Designing a minibinder for a putative acetyltransferase

This site on a putative acetyltransferase from Pseudomonadota poses a mixed chemical problem. Aromatic and aliphatic side chains lie among acidic groups and strands with exposed backbone, so a binder must cover greasy surface without leaving polar atoms stranded away from water.

The target sequence is: MIQIRNEIRPIRNEDTETLVAIWLEASQFAHSFLGQERLQLQSEQVRDIYLKQAENWVILENGQPAGFIGLMDQFIGGLFIDTKIHGKGLGRQLLDHALELKKTLSLEVYALNTQAHSFYLRNGFTETARDPQDGEGLPFEVIHMSRDL

The starting minibinder, 94 residues long, is: MKRVSDEEARRLIVEYGAEIPVLYKELLELLKDRPIKAARVRRAYAEFERAASEALAAGDVNQAAKEHNTFYLTLKFFIGMYSGKIPSWAKAGG

Predicted starting complex, target first:
């Protein structure tokens, strides 16, 4: 089977609203335990802070943004794929891109997000620690993970 | 940030204006050995000052308050990242 390799490029200003929508829809799916009001508030911070300040790489599908990975040095602050796009390996392609740039990657994932946790395990990450609370003190366990090239 | 009365917007500008220099100094100290990142923070501060000044010159105190709120939160984000307290929305979703 010939695997199509998608274009990956730095974020552009015109991507912002599309990426916020991708972030929000994916988070409503995976992080519903945080509640809709909290996710809406967080989406404003993603728009106004994260997408401007992090090193963001966008993966395209048919010329349109289909996902992104946001990096703070070697830390993955977020990896989000359009929920309507399946079976194309977009998340792995973004991880491979980031790993080649940084050589080592680390991240935090909610334990309740079992799909993301499994995804990172399949992609060579190992658990390094767990916290019983998230960074805002809410009682949602966070798993710390890392991978070396 | 949602729109508020002009009186409330001016109050927010004063409150954030008092906090922003303190957080900015703290962040630059955290980044004293990281000149490229410190330069990015200095550019973000200059852009905030330009945007807030333009909003005030246009009489749009709500926009100026939004610029202050956004930059305040940006400073808190960076301080969190470089002091090890990563925000909950910066979790990898997969």
């Amino acid at each position: 089977m010939i695997q199509i390799r998608n274009e990956i490029r730095p974020i552009r200003n015109e991507d912002t609203e599309t990426l916020v929508a991708i972030w929000l829809e994916a988070s409503q799916f995976a992080h519903s335990f945080l509640g809709q009001e909290r996710l809406q508030l967080q989406s404003e911070q993603v728009r106004d802070i994260y997408l401007k300040q992090a090193e963001n790489w966008v993966i395209l599908e048919n010329g349109q943004p289909a996902g992104f990975i946001g990096l703070m040095d070697q830390f993955i602050g977020g990896l989000f794929i359009d929920t309507k796009i399946h079976g194309k390996g977009l998340g792995r392609q973004l991880l491979d891109h980031a790993l080649e740039l940084k050589k080592t990657l680390s991240l935090e994932v909610y334990a309740l997000n079992t799909q993301a946790h499994s995804f990172y395990l399949r992609n060579g990450f190992t658990e390094t620690a767990r916290d019983p609370q998230d960074g805002e003190g809410l009682p949602f366990e966070v798993i710390h993970m890392s991978r070396d090239l | 940030m949602k729109r508020v009365s002009d009186e409330e917007a001016r109050r927010l500008i004063v409150e954030y204006g008092a906090e922003i220099p303190v957080l900015y100094k703290e962040l630059l100290e955290l980044l004293k050995d990281r000149p490229i990142k410190a330069a990015r923070v200095r550019r973000a501060y200059a852009e905030f000052e330009r945007a807030a000044s333009e909003a005030l010159a246009a009489g749009d105190v709500n926009q100026a308050a939004k610029e202050h709120n956004t930059f305040y939160l940006t400073l808190k984000f960076f301080i969190g990242m470089y002091s090890g307290k990563i925000p909950s929305w910066a979790k990898a979703g997969g």

The binder meets the target mainly through its third helix and the loop that forms its C-terminal tail. All structures and binding changes described here are a computational model's predictions, not experimental observations. Each step mutates the binder that is the running best, initially the starting design.

Problem 1. Binder F78, in the third helix, rests against target Q53 and M72, while the backbone of tail residue G93 hydrogen-bonds to target N113. Is F78→S with G93→L an upgrade?

Solution. No, it is a predicted downgrade, and both mutations are dropped. The variant has no reliable pose. Lost aromatic packing or crowding at the glycine could be responsible, but the two cannot be separated.

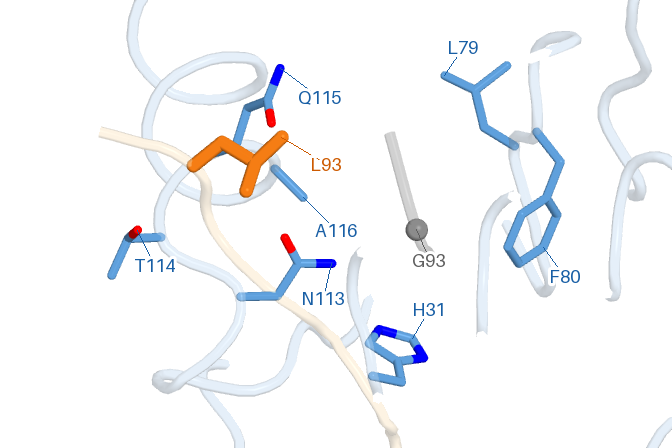
G93→L overlaid on the earlier pose near target L79, F80 and N113, with the old side chain gray, the new one orange and target residues blue. These views use one predicted model apiece and draw its polar contacts as dashes; some don't hold up in repeat predictions, and the text doesn't count them.

Problem 2. Binder F77, in the third helix, packs against target I49, Y50 and M72, and tail residue A90 only grazes target F75, I76 and G77. How does F77→V with A90→S compare with the running best?

Solution. It probably underperforms, according to the model, and is discarded. No dependable pose emerges. Valine may be too short for the hydrophobic patch, or serine too polar for its surroundings.

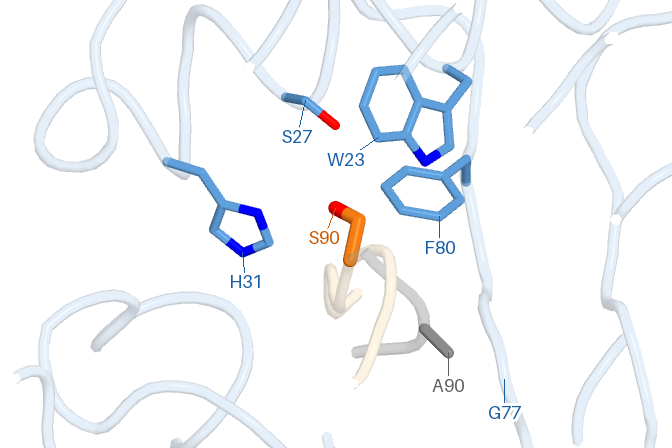
A90→S overlaid on the earlier pose near target H31, G77 and F80.

Problem 3. F78→Y adds a hydroxyl to the binder ring lying on target Q53 and M72. Is this variant a stronger binder than the running best?

Solution. No, it is predicted to be about equivalent, so F78 stays. Tyrosine keeps the packing and hydrogen-bonds to target Q53, while binder Y82 gains a bond to target D73. Such bonds may only repay the cost of displacing water.

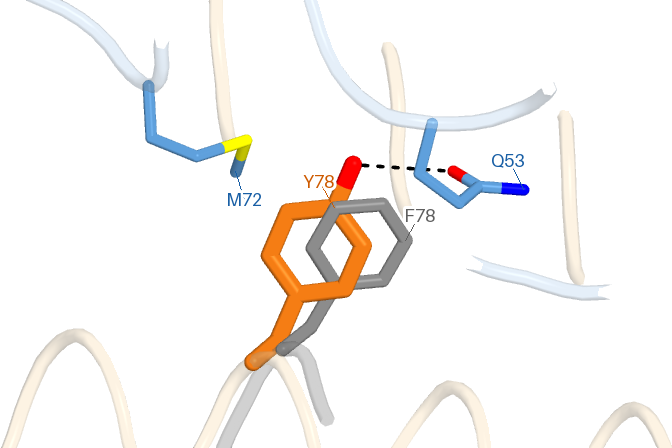
F78→Y beside target Q53 and M72.

Problem 4. Binder L73, in the third helix, leans on target I49. Does L73→S favour or disfavour binding?

Solution. It disfavours binding in the model, and leucine is retained. The variant cannot be placed with confidence. A small polar serine plausibly gives up hydrophobic contact and also supports the helix less well.

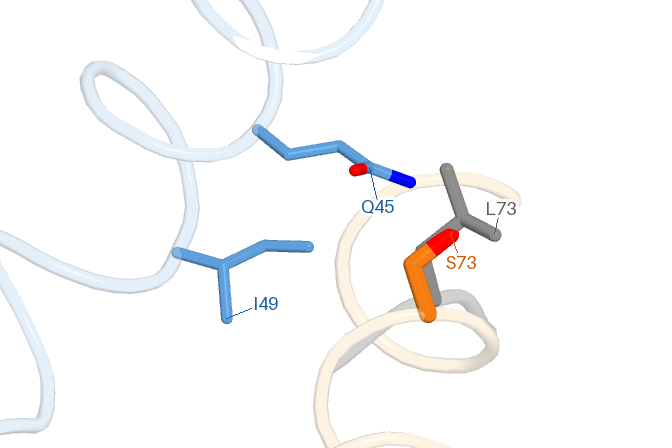
L73→S near target Q45 and I49.

Problem 5. A90→L enlarges the tail residue that only brushes target F75, I76 and G77. What is the expected affinity change?

Solution. An increase is predicted, and this becomes the running best. Leucine packs against target Y50 and G77, and binder I86 gains contact with target E108, although binder K91 loses its backbone bond to target G77. The longer side chain likely fills space that alanine leaves empty.

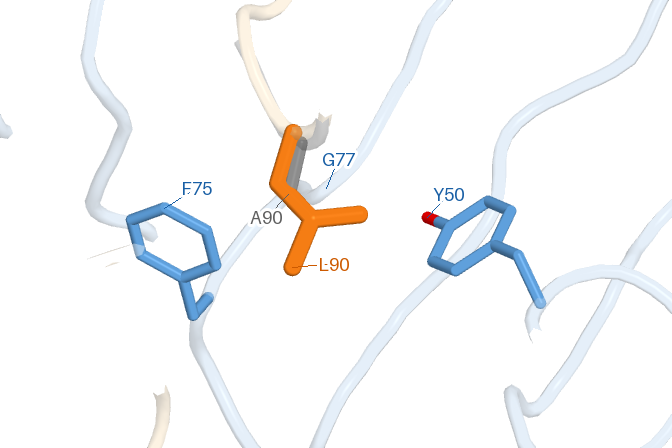
A90→L among target Y50, F75 and G77.

Problem 6. Binder I86, early in the tail, now touches target F75 and E108. Is I86→P an upgrade?

Solution. Yes, it is a predicted upgrade and is carried forward. Proline keeps only the F75 contact, but binder S88, L90 and K91 gain packing against target G135, F75 and V109, respectively. Its ring restricts the backbone, which may hold the tail in a shape that suits the site.

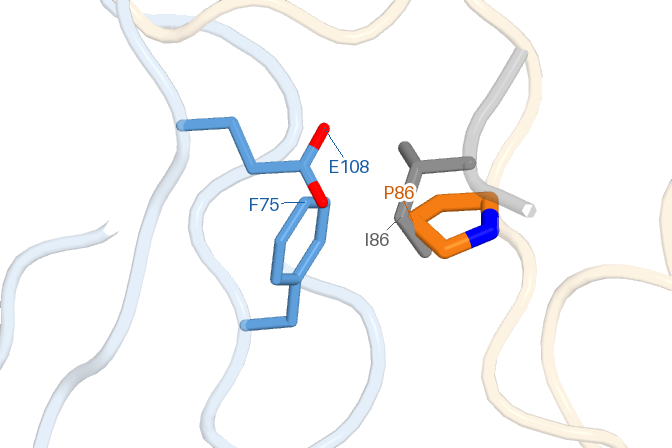
I86→P beside target F75 and E108.

Problem 7. In the binder's third helix, T70 skims target D48 and I49, and F78 lies on target Q53 and M72. How does T70→I with F78→L compare with the running best?

Solution. It probably outperforms it, by the model's estimate, and both mutations are kept. I70 packs against target D48, L78 makes only glancing contact, and binder F77 now reaches target Q53. Packing may be better distributed along the helix, though neither mutation can be credited alone.

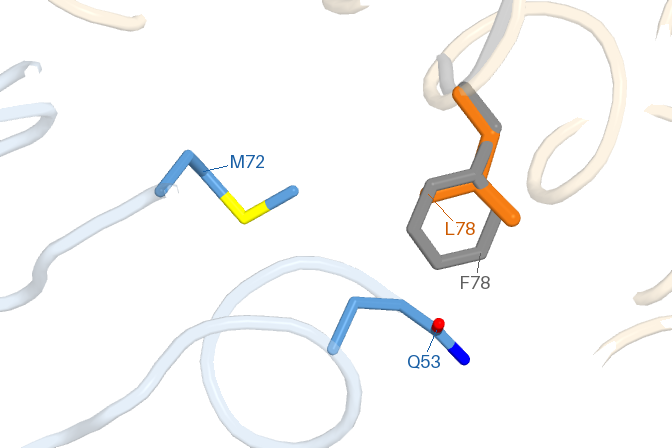
F78→L beside target Q53 and M72.

Problem 8. P86→R puts a positive charge where the tail's proline sits against target F75. Is this variant a stronger binder than the running best?

Solution. No, it is predicted to be weaker, so proline remains. Arginine still touches target F75 and adds a salt bridge to target E108, while binder K91 loses contact with target V109. The charge pair apparently cannot make up for proline's rigidity.

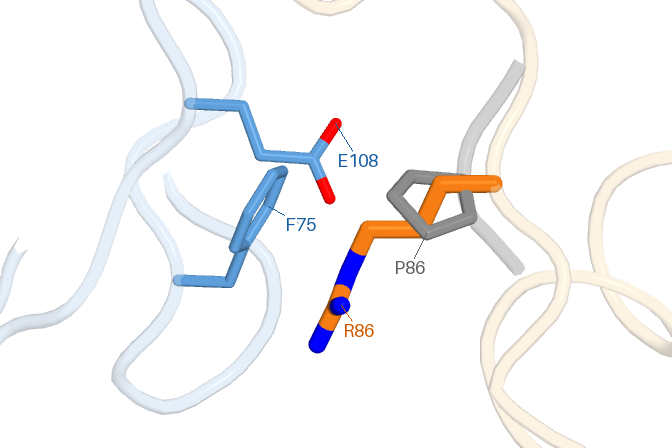
P86→R beside target F75 and E108.

Problem 9. The binder's terminal G94 forms a backbone hydrogen bond with target L79. Does G94→Q favour or disfavour binding?

Solution. It is predicted to do neither and is not adopted. Glutamine keeps the bond and packs against target A116 and F119. Binder G93 switches its hydrogen bond from target N113 to Y120, and binder K91 leaves target V109, so gains and losses may cancel.

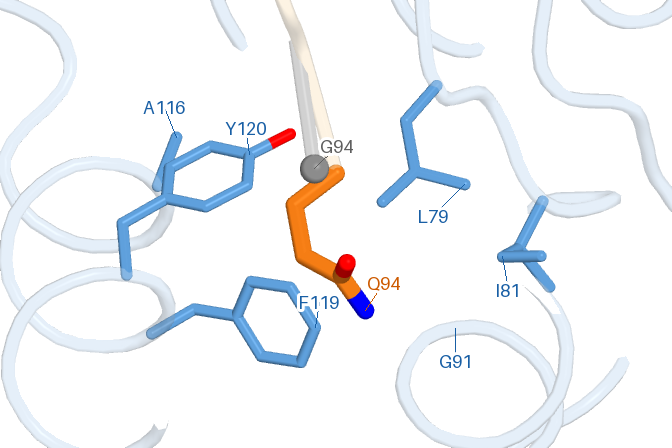
G94→Q near target L79, A116, F119 and Y120.

Problem 10. In the third helix, binder Q63 has no lasting target contact, and M81 covers target M72 and F75. Tail residue W89 packs against target Q42, Q45, V46 and Y50 and hydrogen-bonds to Q45. What is the expected affinity change for Q63→E, M81→F and W89→I together?

Solution. An increase is computed, and all three join the running best. E63 still has no steady partner, F81 covers the same pair, and I89 touches only target Q42. Binder S88 gains a hydrogen bond to target R38 and K91 regains its backbone bond to target G77, while tail contacts with target V109 and N113 lapse. A rigid ring at 81 or a less bulky tail may fit better, but no mutation is tested alone.

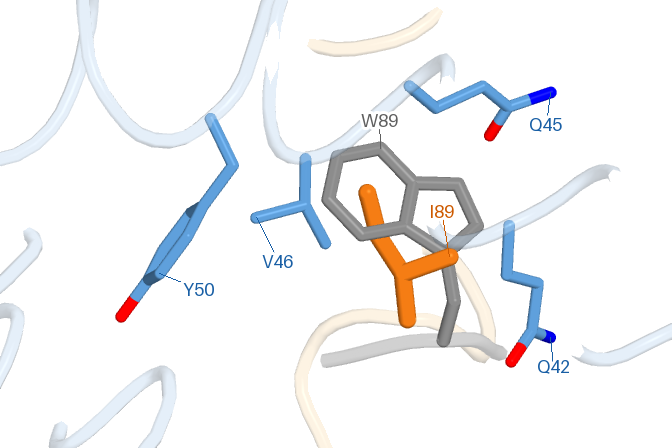
W89→I near target Q42, Q45, V46 and Y50.

Problem 11. Binder L78 hardly reaches target Q53 and M72, and L90 lies against target Y50, F75 and G77. Tail residue A92 touches target L107 and Y120 and pairs its backbone with target E108. Is the combination of L78→Y, L90→F and A92→V an upgrade?

Solution. No, it is a large predicted downgrade and is rejected. Y78 packs and hydrogen-bonds as in step 3, F90 loses target F75, and V92 adds target I76, G78 and V109. Binder F77 loses target Q53, and K91 loses its bond to target G77. Since tyrosine is tolerated in step 3, crowding at 90 or 92 is the likelier cause. More contacts need not mean a better fit.

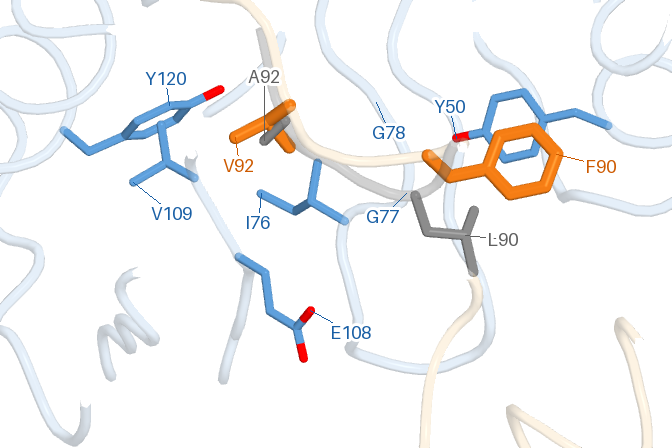
A92→V and L90→F among target Y50, G77, E108, V109 and Y120.

Problem 12. F77→A removes the binder ring that now spans target I49, Q53 and M72. How does this compare with the running best?

Solution. It probably underperforms, by a wide computed margin, so F77 stays. Alanine touches only target Y50, and binder S88 loses its bond to target R38. This single mutation suggests that the ring is a hydrophobic anchor that a methyl group cannot replace.

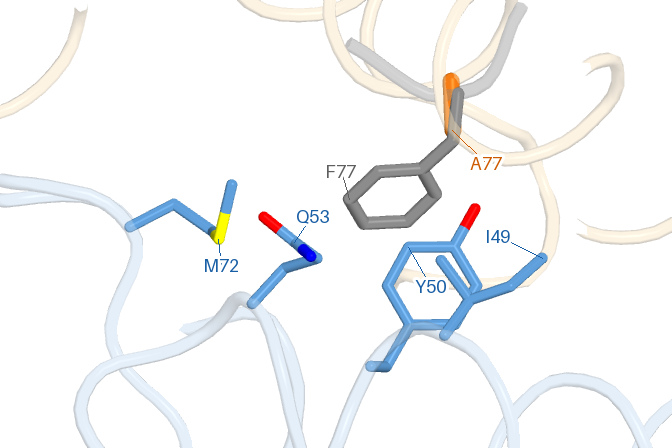
F77→A among target I49, Y50, Q53 and M72.

Problem 13. G94→Q is tried on the updated binder, whose terminal glycine still bonds to the backbone of target L79. Is this variant a stronger binder than the running best?

Solution. No, predicted binding is roughly equivalent, and glycine is retained. Glutamine keeps the backbone bond and now packs and hydrogen-bonds with target Q115, while binder L90 loses target F75. Its differing partners here and in step 9 suggest that the side chain has no strongly preferred site.

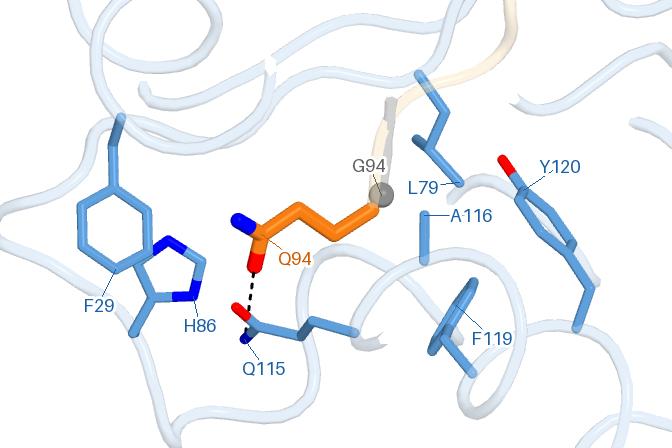
G94→Q near target L79, Q115, A116 and F119.

Problem 14. Binder L90 sits against target Y50, F75 and G77. Does L90→M favour or disfavour binding?

Solution. It does neither in the model, so leucine stays. Methionine keeps those contacts and adds target M72, but binder K91 loses its backbone bond to target G77. The two similarly sized hydrophobic side chains seem to fill the space about equally well.

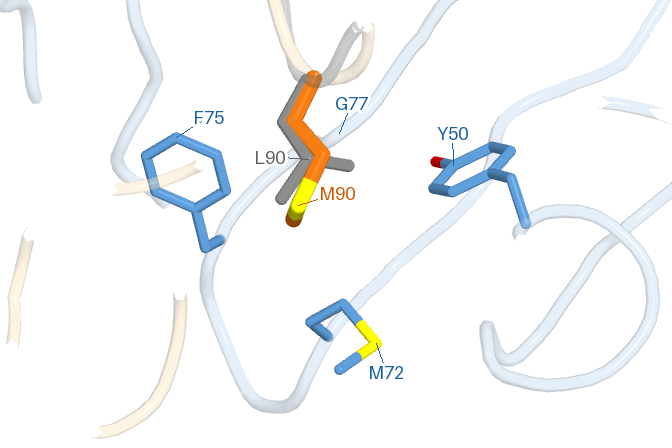
L90→M among target Y50, M72, F75 and G77.

Problem 15. Binder K91 forms a salt bridge with target E108, packs against E108, Y110 and V142, and bonds to the target backbone at G77. Binder L78 only skims target Q53 and M72, and G93 lightly touches target L79, F80, N113, A116 and Y120. What is the expected affinity change for L78→P, K91→S and G93→S together?

Solution. A large decrease is predicted, and none is kept. With no trustworthy pose, contacts cannot explain it. Proline may disrupt the helix, serine at 91 cannot form the salt bridge, and serine at 93 may crowd the tail.

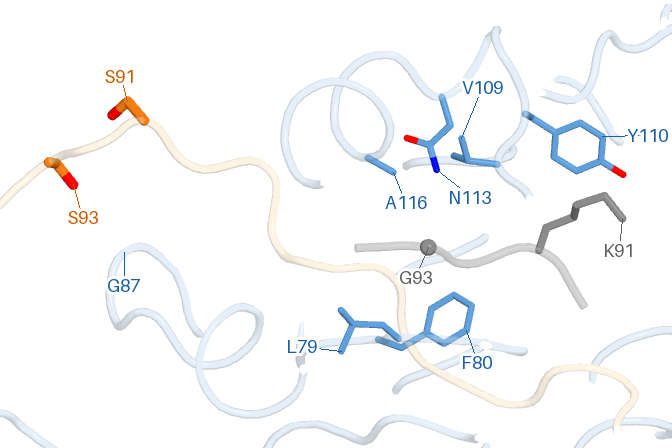
K91→S and G93→S overlaid on the earlier pose near target L79, Y110 and N113.

The overall best design comes from step 10 and carries Q63→E, T70→I, F78→L, M81→F, I86→P, W89→I and A90→L. It is predicted to bind far better than the start, with a confidently modelled interface.

Its sequence is: MKRVSDEEARRLIVEYGAEIPVLYKELLELLKDRPIKAARVRRAYAEFERAASEALAAGDVNEAAKEHNIFYLTLKFLIGFYSGKPPSILKAGG

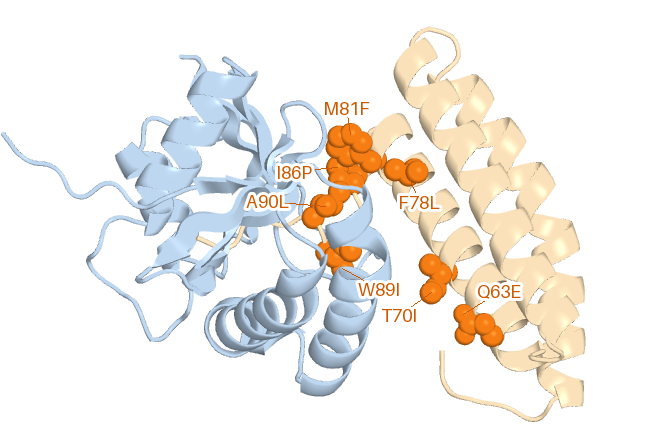
The final complex, with the target pale blue, the binder pale orange and side chains that differ from the start as orange spheres.

The predictions favour a hydrophobic face on the binder's third helix, with F77 against target I49, Q53 and M72, flanked by I70 on target D48 and F81 on target M72 and F75. Binder position 78 accepts leucine or an aromatic ring. In the tail, they favour proline at 86, leucine or methionine at 90, and a backbone that pairs with target G77, E108 and L79 through binder K91, A92 and G94. The best design also keeps salt bridges from binder R34 and K37 to target D73 and from K91 to target E108, plus hydrogen bonds from binder S88 to target R38, Q42 and E136.

The predictions argue against alanine at binder position 77, serine at 73 and arginine in place of P86. Less certainly, because the mutations come in groups, they warn against extra bulk at 90, 92 and 93, proline within the helix and loss of K91.